Antibody mutations against a minor curlin subunit

The target is the minor curlin subunit from Roseobacteraceae: MTFANTIKFTALSLILAAGVAAPASAGGSNVTVEQYGRSNEVGVGQRGGHNRLTAFQSGRSNTAISIQDGHRNRAVIGQIGRGNFADSLQRGKNNITGVSQIGTGNEAITTQQGRSNAIGVIQAGDGNTADVVQKGRGNVIVVVQD

The starting antibody Fv, with heavy (HC) and light (LC) chains each numbered sequentially: VH: EVKLLESGPGLVQPSQTLSLTCTVSGFSLTRYGVSWVRQPPGKGLEWIAAILRNGNTDYNSALKSRLSINRDTSKSQVFLKMNSLQTEDTAIYFCTRNDRRGSLDYWGPGTMVTVSS VL: DIQMTQSPPSLSASLGDKVTITCQASQDVGYDLAWYQQKPGKAPRQLIRYALLLLLGTPSRFSGSGSGRDFSFSISNVASEDIASYYCLQYDGPLTFGAGTKLEIK

In silico complex, binder last:
Amino acid sequence: MTFANTIKFTALSLILAAGVAAPASAGGSNVTVEQYGRSNEVGVGQRGGHNRLTAFQSGRSNTAISIQDGHRNRAVIGQIGRGNFADSLQRGKNNITGVSQIGTGNEAITTQQGRSNAIGVIQAGDGNTADVVQKGRGNVIVVVQD
Amino acid sequence: EVKLLESGPGLVQPSQTLSLTCTVSGFSLTRYGVSWVRQPPGKGLEWIAAILRNGNTDYNSALKSRLSINRDTSKSQVFLKMNSLQTEDTAIYFCTRNDRRGSLDYWGPGTMVTVSS
Amino acid sequence: DIQMTQSPPSLSASLGDKVTITCQASQDVGYDLAWYQQKPGKAPRQLIRYALLLLLGTPSRFSGSGSGRDFSFSISNVASEDIASYYCLQYDGPLTFGAGTKLEIK
């Protein structure tokens, strides 16, 4: 039994969401979250098996959302500062997303559908926006904004 | 706290133009879009228009020729116009916020619009 | 235009039952599906987004599943406060609601 929730007013809580796993799929998915500061939020949904999320938030009002539907998807979200927003959706197998946001009001929205796709988003500064989509197999995107 | 509030005339006559205003607080129109959704009495929900955070507009294809949506981001207001009203346009009209992936997460209480002679 | 076929149009359940509502999209919408509860005379309330992510304040007896074209919404241990109409919404492009499902307690 699992739950998914995305928003709290003041939160140091880990919110885990999992749907019903595919038949015969073992669990083994992992969530590691560290939150420092005030009003930072993490929402996680994992379905399938062996998905991994690592999130780090330091500062105020940073939001990280990660949904992993499939197998062996890996997401890493690091946010330092104020009002940064990251939303990662991975559907398929062996997809990798990394988001690093340092500053104020940066926004990263990533979507992967398929196999073995990789996204890196690095935002250092204020008000940067990235919306990155991969559909297929073996695609790689790196976005650097400052 | 996120809030949306609709305002409008309540009663209008056929062939006239409906003008509705959505006043928002707790978020910026440059960070979130706003949609209008209507519900005729006893019937389901129908999305009719949106203005997205980048200012682009989108309309229900069946109603597009009669609709116009605009905003004033400095006043936190979104405006809907619908021309050539008919009695079947009678509905509760809601304004609602588009989240950053496009779903509708916060809703106003709605305003009843009756189109009658 | 993406059409959403929601079934059933109505449900009658006893307290404690499990009920399931389905939506089928006319084309692949990926994960972009949300579920709403609307009580009489009130605005809709979003319960689930991304097909499976429960919003804060949504009771754990609600759940969502599916992706692509076929989606399910379930209520386990139906309670009297669950009397409402339920709608799916696809948001992959121009938005489309399902026709709704009215849940009644017998």
């Amino acid at each position: 039994m699992t739950f998914a929730n995305t928003i709290k007013f003041t939160a140091l809580s880990l919110i885990l969401a999992a749907g019903v796993a595919a038949p015969a799929s073992a669990g083994g998915s992992n969530v590691t979250v560290e939150q420092y500061g005030r009003s930072n939020e993490v929402g996680v949904g994992q379905r399938g098996g062996h998905n991994r999320l690592t999130a780090f938030q330091s500062g105020r009002s940073n939001t990280a959302i990660s949904i992993q539907d499939g197998h062996r998807n890996r997401a890493v979200i690091g946010q330092i500062g104020r009002g940064n927003f990251a939303d990662s959706l991975q559907r398929g197998k062996n997809n990798i997303t990394g988001v690093s946001q340092i500053g104020t009001g940066n926004e990263a929205i990533t979507t992967q559908q398929g196999r073995s796709n990789a996204i890196g988003v690095i935002q250092a500064g204020d008000g940067n926006t990235a919306d990155v989509v991969q559909k297929g197999r073996g695609n790689v995107i790196v976005v650097v904004q400052d | 706290e996120v809030k949306l509030l609709e305002s409008g005339p309540g009663l209008v006559q056929p062939s006239q133009t409906l003008s509705l205003t959505c006043t928002v607080s707790g978020f910026s129109l440059t960070r979130y879009g706003v949609s209008w959704v209507r519900q005729p009495p006893g019937k389901g929900l129908e999305w009719i228009a949106a203005i997205l955070r980048n200012g682009n507009t989108d309309y229900n294809s069946a109603l597009k020729s009669r609709l116009s949506i605009n905003r004033d981001t400095s006043k936190s207001q979104v405006f809907l116009k619908m021309n050539s009203l008919q009695t079947e346009d009678t509905a509760i009209y809601f304004c609602t916020r588009n989240d950053r992936r496009g779903s509708l997460d916060y809703w106003g209480p709605g305003t009843m619009v009756t189109v009658s002679s | 235009d993406i059409q959403m076929t929601q079934s059933p149009p109505s449900l009658s359940a006893s307290l404690g039952d499990k009920v399931t509502i389905t939506c089928q999209a006319s084309q692949d919408v990926g994960y972009d599906l949300a579920w709403y509860q609307q009580k009489p005379g009130k605005a809709p309330r979003q319960l689930i987004r991304y097909a499976l992510l429960l919003l804060l304040g949504t009771p754990s007896r609600f759940s969502g599943s599916g992706s692509g074209r076929d989606f399910s919404f379930s209520i386990s241990n139906v309670a009297s406060e669950d009397i409402a109409s339920y709608y799916c919404l696809q948001y992959d492009g121009p938005l489309t609601f399902g026709a709704g499902t009215k849940l009644e307690i017998k």

Every structure and binding outcome here is a computed prediction, with no experimental measurement behind it.

Step 1. Does HC R101K reduce binding to the target? R101 sits in CDR-H3, and its contacts are unknown because the starting design cannot be placed reliably on the target. Prediction: Yes, it reduces it. Lysine keeps the positive charge, but the placement stays uncertain, so no contact explains the loss. The start remains the running best.

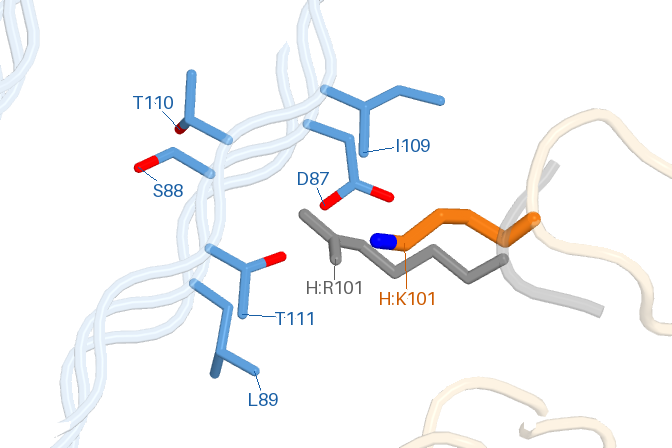
HC R101K near target D87, L89 and T111, with the old side chain gray, the new one orange and target residues blue. Throughout, dashed lines are the polar contacts of just the one model drawn; the text follows the consensus of the predictions, so the two can differ.

Step 2. Should we worry that HC R101Q might wreck binding? It replaces the same arginine with a neutral, polar side chain. Prediction: Yes, binding is expected to worsen. Again there is no trustworthy pose to interpret, and the arginine stays.

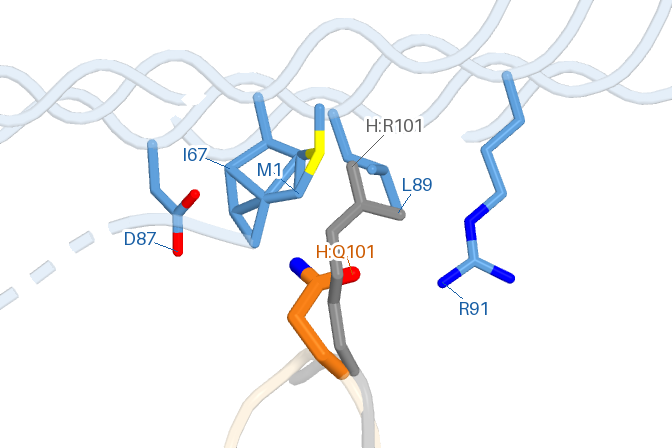
HC R101Q near target I67, D87 and L89, with the old binder laid onto the new pose.

Step 3. What does LC Y50D do to complex formation? This CDR-L2 tyrosine has no established partners in the starting design. Prediction: Complex formation is disfavoured. Trading a ring for a short acid leaves the pose unresolved and the cause unclear, so the start still stands.

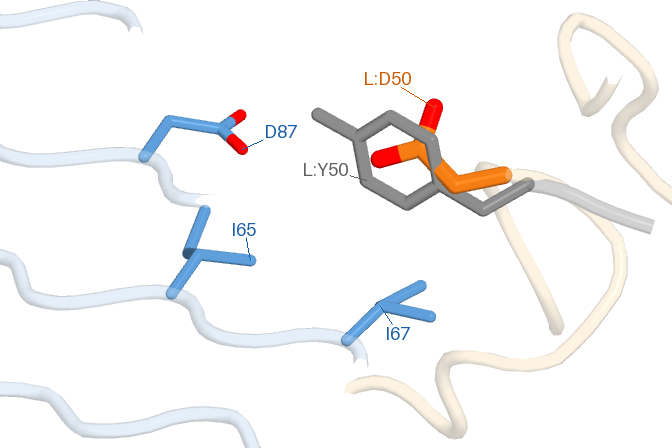
LC Y50D near target I65, I67 and D87.

Step 4. Does LC Y31L weaken binding? The contacts of this CDR-L1 tyrosine are likewise unknown. Prediction: No, it strengthens it. The antibody now takes a credible pose, with L31 resting against target D69 and L89. A compact hydrophobic side chain may fit beside L89 more easily than the ring does. This becomes the running best.

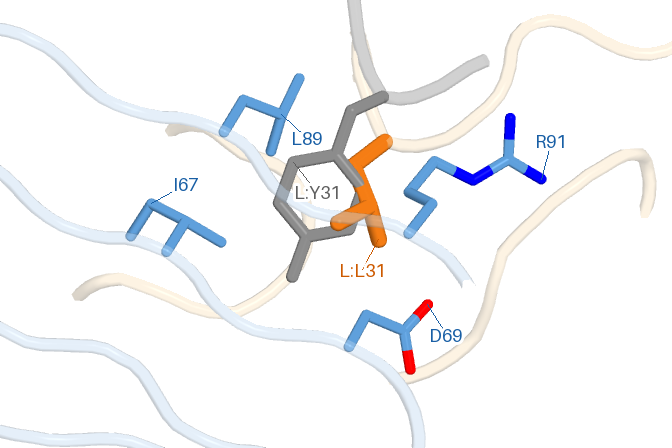
LC Y31L near target I67, D69, L89 and R91.

Step 5. Is LC D32L cause for worry? This neighbouring CDR-L1 aspartate makes no consistent contact with the target. Prediction: No, it should enhance binding greatly. L32 only grazes target R91, but the pose shifts. LC L31 gains target I67, LC D28 forms a salt bridge with target R47, and HC R53 switches from target E107 to D131, while HC R100 and R101 lose some packing. The leucine's own contact hardly explains the gain; perhaps removing an unpaired charge from the interface edge helps. The running best now carries LC Y31L+D32L.

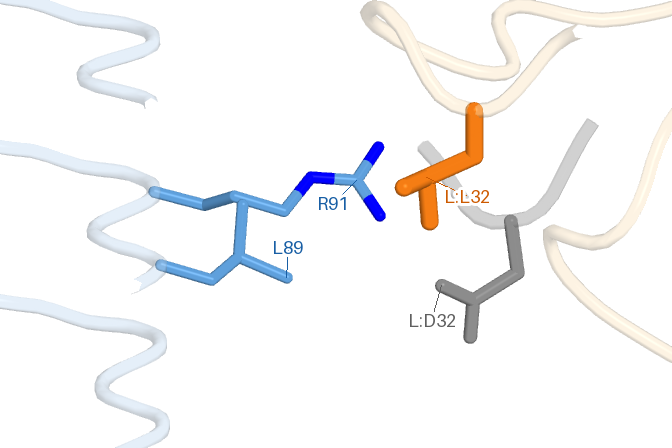
LC D32L near target L89 and R91.

Step 6. How does HC R101Y affect complex formation? In the running best, R101 forms a salt bridge with target D87 and lies against L89. It also hydrogen-bonds to target T111 and the backbones of D87 and T110. Prediction: Complex formation is strongly disfavoured. The design no longer settles into a reliable pose, probably because tyrosine supplies neither the charge nor arginine's several hydrogen-bond donors. The mutation is dropped.

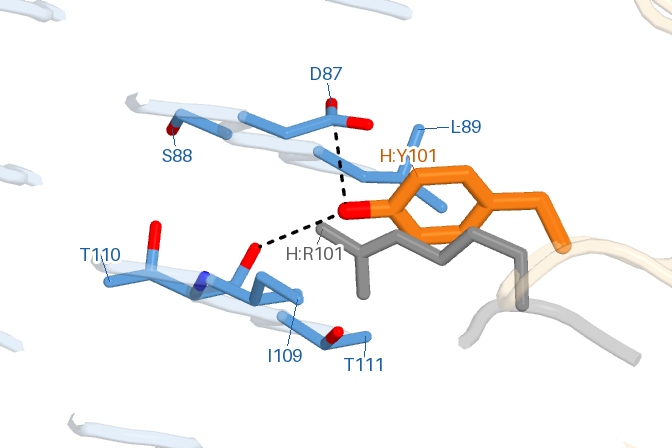
HC R101Y near target D87, L89, T110 and T111.

Step 7. Does LC Y50N reduce binding? Y50 now covers target I65 and I67 and hydrogen-bonds to D87. Prediction: Yes, it reduces it. N50 touches target I67 and L89 but loses I65 and the hydrogen bond, and the shifted pose breaks the salt bridge from LC D28 to target R47. Asparagine seems too short to span both the hydrophobic patch and the acid. Tyrosine stays.

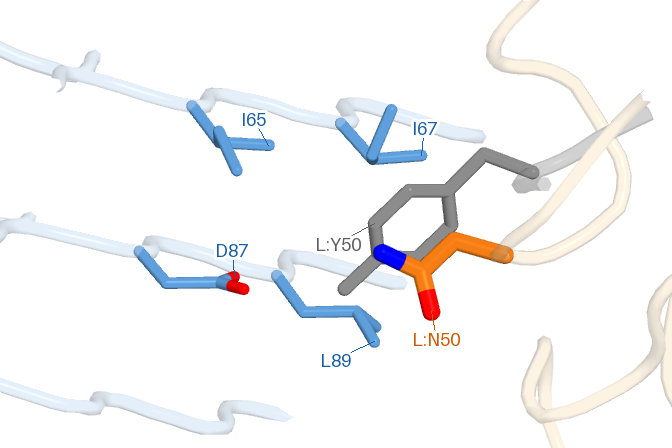
LC Y50N near target I65, I67, D87 and L89.

Step 8. Should we fear for binding with LC R49K? This framework arginine just brushes target I65. Prediction: No, it seems to leave binding alone. Lysine makes the same faint contact, which suggests that either basic residue serves here. The pose shifts and several HC contacts are exchanged for others, with no clear net benefit. The running best is unchanged.

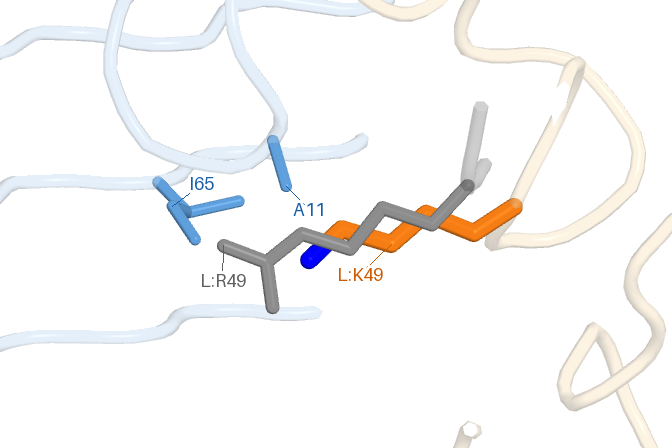
LC R49K near target A11 and I65.

Step 9. What is the effect of HC R101E on complex formation? It reverses the charge of the arginine that pairs with target D87 and hydrogen-bonds to T110 and T111. Prediction: Complex formation is strongly disfavoured. No dependable pose remains. Glutamate would likely repel D87 and cannot donate those hydrogen bonds, and the mutation is discarded.

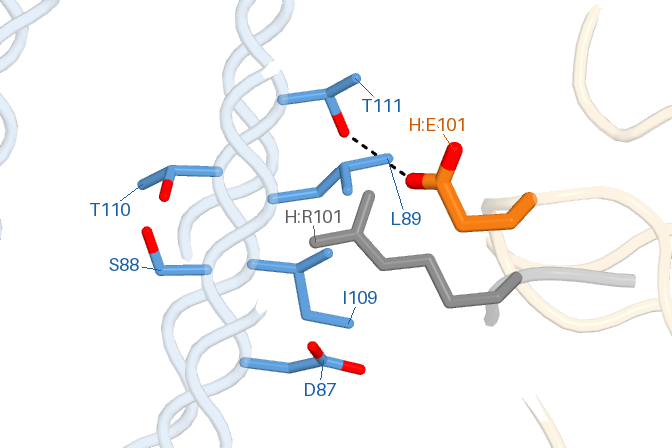
HC R101E near target D87, T110 and T111.

Step 10. Does LC L52F cost any binding? This CDR-L2 leucine makes only glancing contact with target V44. Prediction: No, binding increases. F52 lies against target G45, R47 and I67, and its broad ring plausibly fills the space left open above the glycine. The pose also shifts: HC R53 returns from target D131 to E107, HC R100 moves its packing from target I109 to F85, and HC R31 trades a salt bridge with target E107 for a hydrogen bond to the G83 backbone. The running best becomes LC Y31L+D32L+L52F.

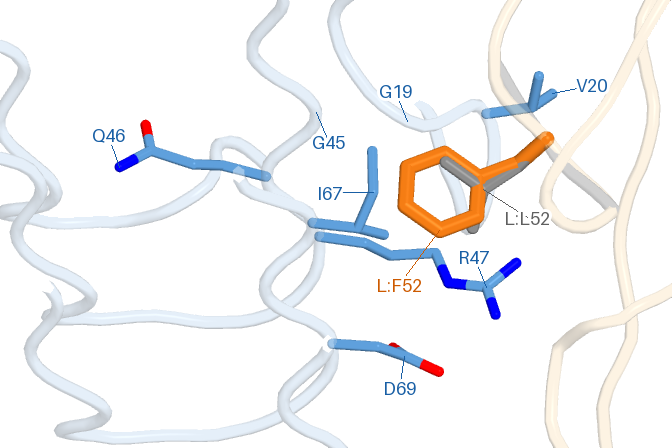
LC L52F near target G45, R47 and I67, with the old binder laid onto the new pose.

Step 11. Should HC R53K worry us? This CDR-H2 arginine forms a salt bridge with target E107. Prediction: Yes, binding is expected to worsen. K53 pairs with target D131 instead, and the pose shifts. Despite gains elsewhere, HC R100 loses target F85, HC R101 loses I109 and HC R31 loses G83. Arginine's longer, broader tip may be better at holding the E107 arrangement, so it is kept.

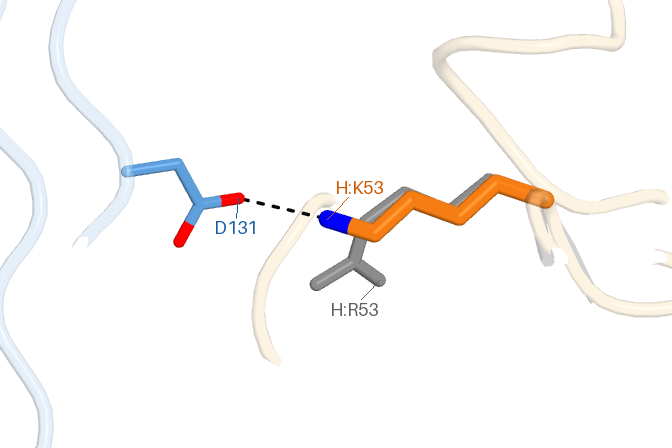
HC R53K near target D131, with the old binder laid onto the new pose.

Step 12. What does LC L53M do to complex formation? This CDR-L2 leucine rests on target A17. Prediction: Complex formation is essentially unaffected. Methionine reaches target G43 and I67 instead, while LC Y50 loses contact with target L89. One set of nonpolar contacts appears to replace another of similar value, and the running best keeps leucine.

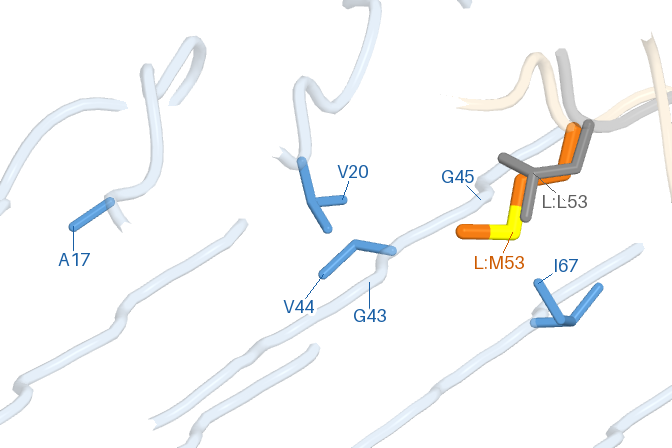
LC L53M near target A17, G43 and I67.

Step 13. Does HC R100K reduce binding? This CDR-H3 arginine lies along target F85 and forms a salt bridge with E107. Prediction: No, binding holds. Lysine keeps both interactions, so a long stem with a positive tip seems sufficient. HC R31 gains a hydrogen bond to the target G105 backbone, while LC D28 and S67 lose theirs to target Q113 and R91. The mutation is not carried forward.

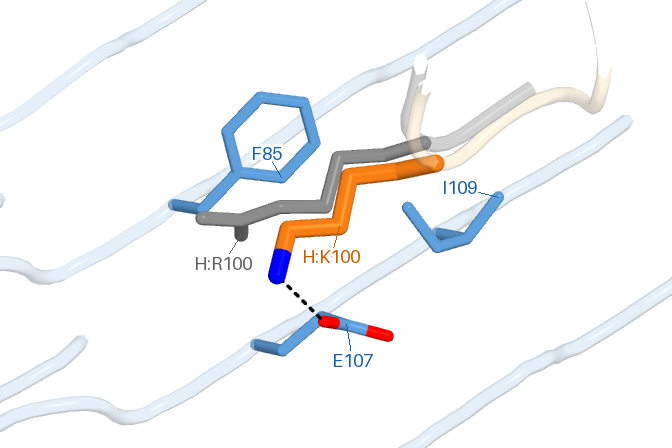
HC R100K near target F85, E107 and I109.

Step 14. Is LC Y50D a worry in the current running best? Here Y50 spans target I65, I67 and L89 and hydrogen-bonds to D87. Prediction: Yes, binding should worsen, as in step 3. D50 retains only target I67. A new salt bridge from LC R49 to target D87 and contact between LC L53 and target I67 do not compensate. As with asparagine, the lost ring is the likely cause, and an acid near D87 may add repulsion. Tyrosine remains.

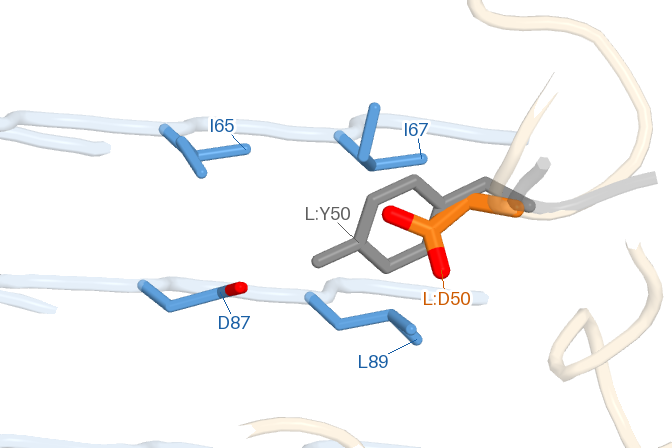
LC Y50D near target I65, I67, D87 and L89.

Step 15. How does HC R101F change complex formation? R101 still has its salt bridge and hydrogen bonds, and now sits against target D87, L89 and I109. Prediction: Complex formation is strongly disfavoured. The antibody can no longer be placed with confidence. Hydrophobic bulk apparently cannot substitute for arginine's polar network, and the mutation is rejected.

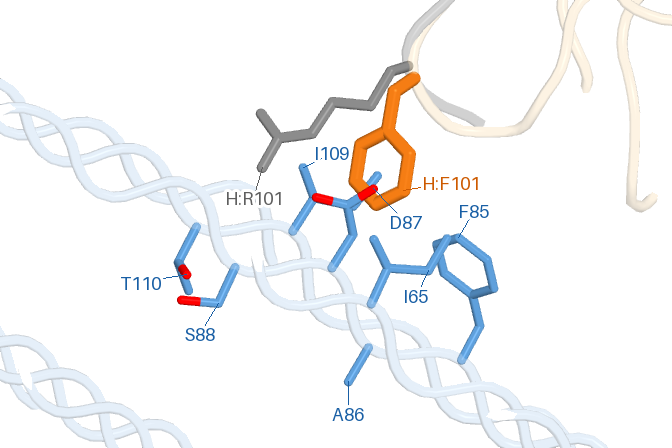
HC R101F near target F85, D87, I109 and T110, with the variant laid onto the earlier design's pose.

The best design overall is LC Y31L+D32L+L52F, which has a confidently modelled interface and is predicted to bind far better than the start: VH: EVKLLESGPGLVQPSQTLSLTCTVSGFSLTRYGVSWVRQPPGKGLEWIAAILRNGNTDYNSALKSRLSINRDTSKSQVFLKMNSLQTEDTAIYFCTRNDRRGSLDYWGPGTMVTVSS VL: DIQMTQSPPSLSASLGDKVTITCQASQDVGLLLAWYQQKPGKAPRQLIRYAFLLLLGTPSRFSGSGSGRDFSFSISNVASEDIASYYCLQYDGPLTFGAGTKLEIK

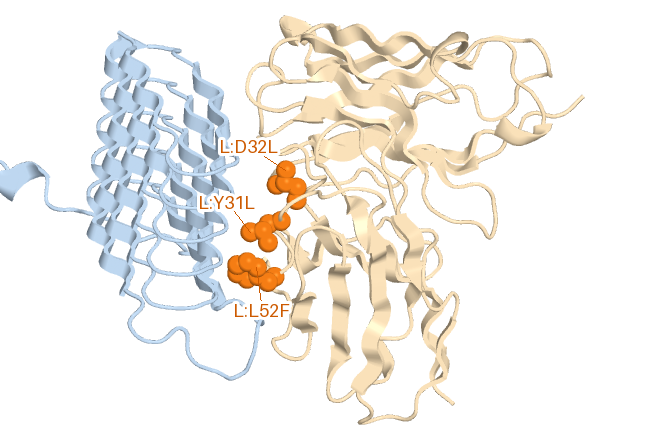
The final complex, with the target pale blue, the binder pale orange and side chains that differ from the start as orange spheres.

So what does this target want? The predictions favour a binder that covers the hydrophobic residues on its strands and pairs positive charges with the acids among them. HC R101 is the central anchor, engaging target D87, T110 and T111. All five replacements fare worse, although lysine and glutamine are tested only in the poorly placed starting design. Target E107 takes two more positive side chains: arginine is preferred at HC 53, while arginine or lysine serves at HC 100, over target F85.

On the light chain, the predictions favour tyrosine at LC 50 to cover target I65, I67 and L89 while bonding to D87, and phenylalanine at LC 52 over target G45. Leucine is preferred to tyrosine at LC 31 and to aspartate at LC 32. LC D28 and S67 add polar contacts with target R91, while LC 49 and 53 tolerate the conservative swaps tried. The changes to avoid are rings or an acid at HC 101, short polar side chains at LC 50, and a return to aspartate at LC 32.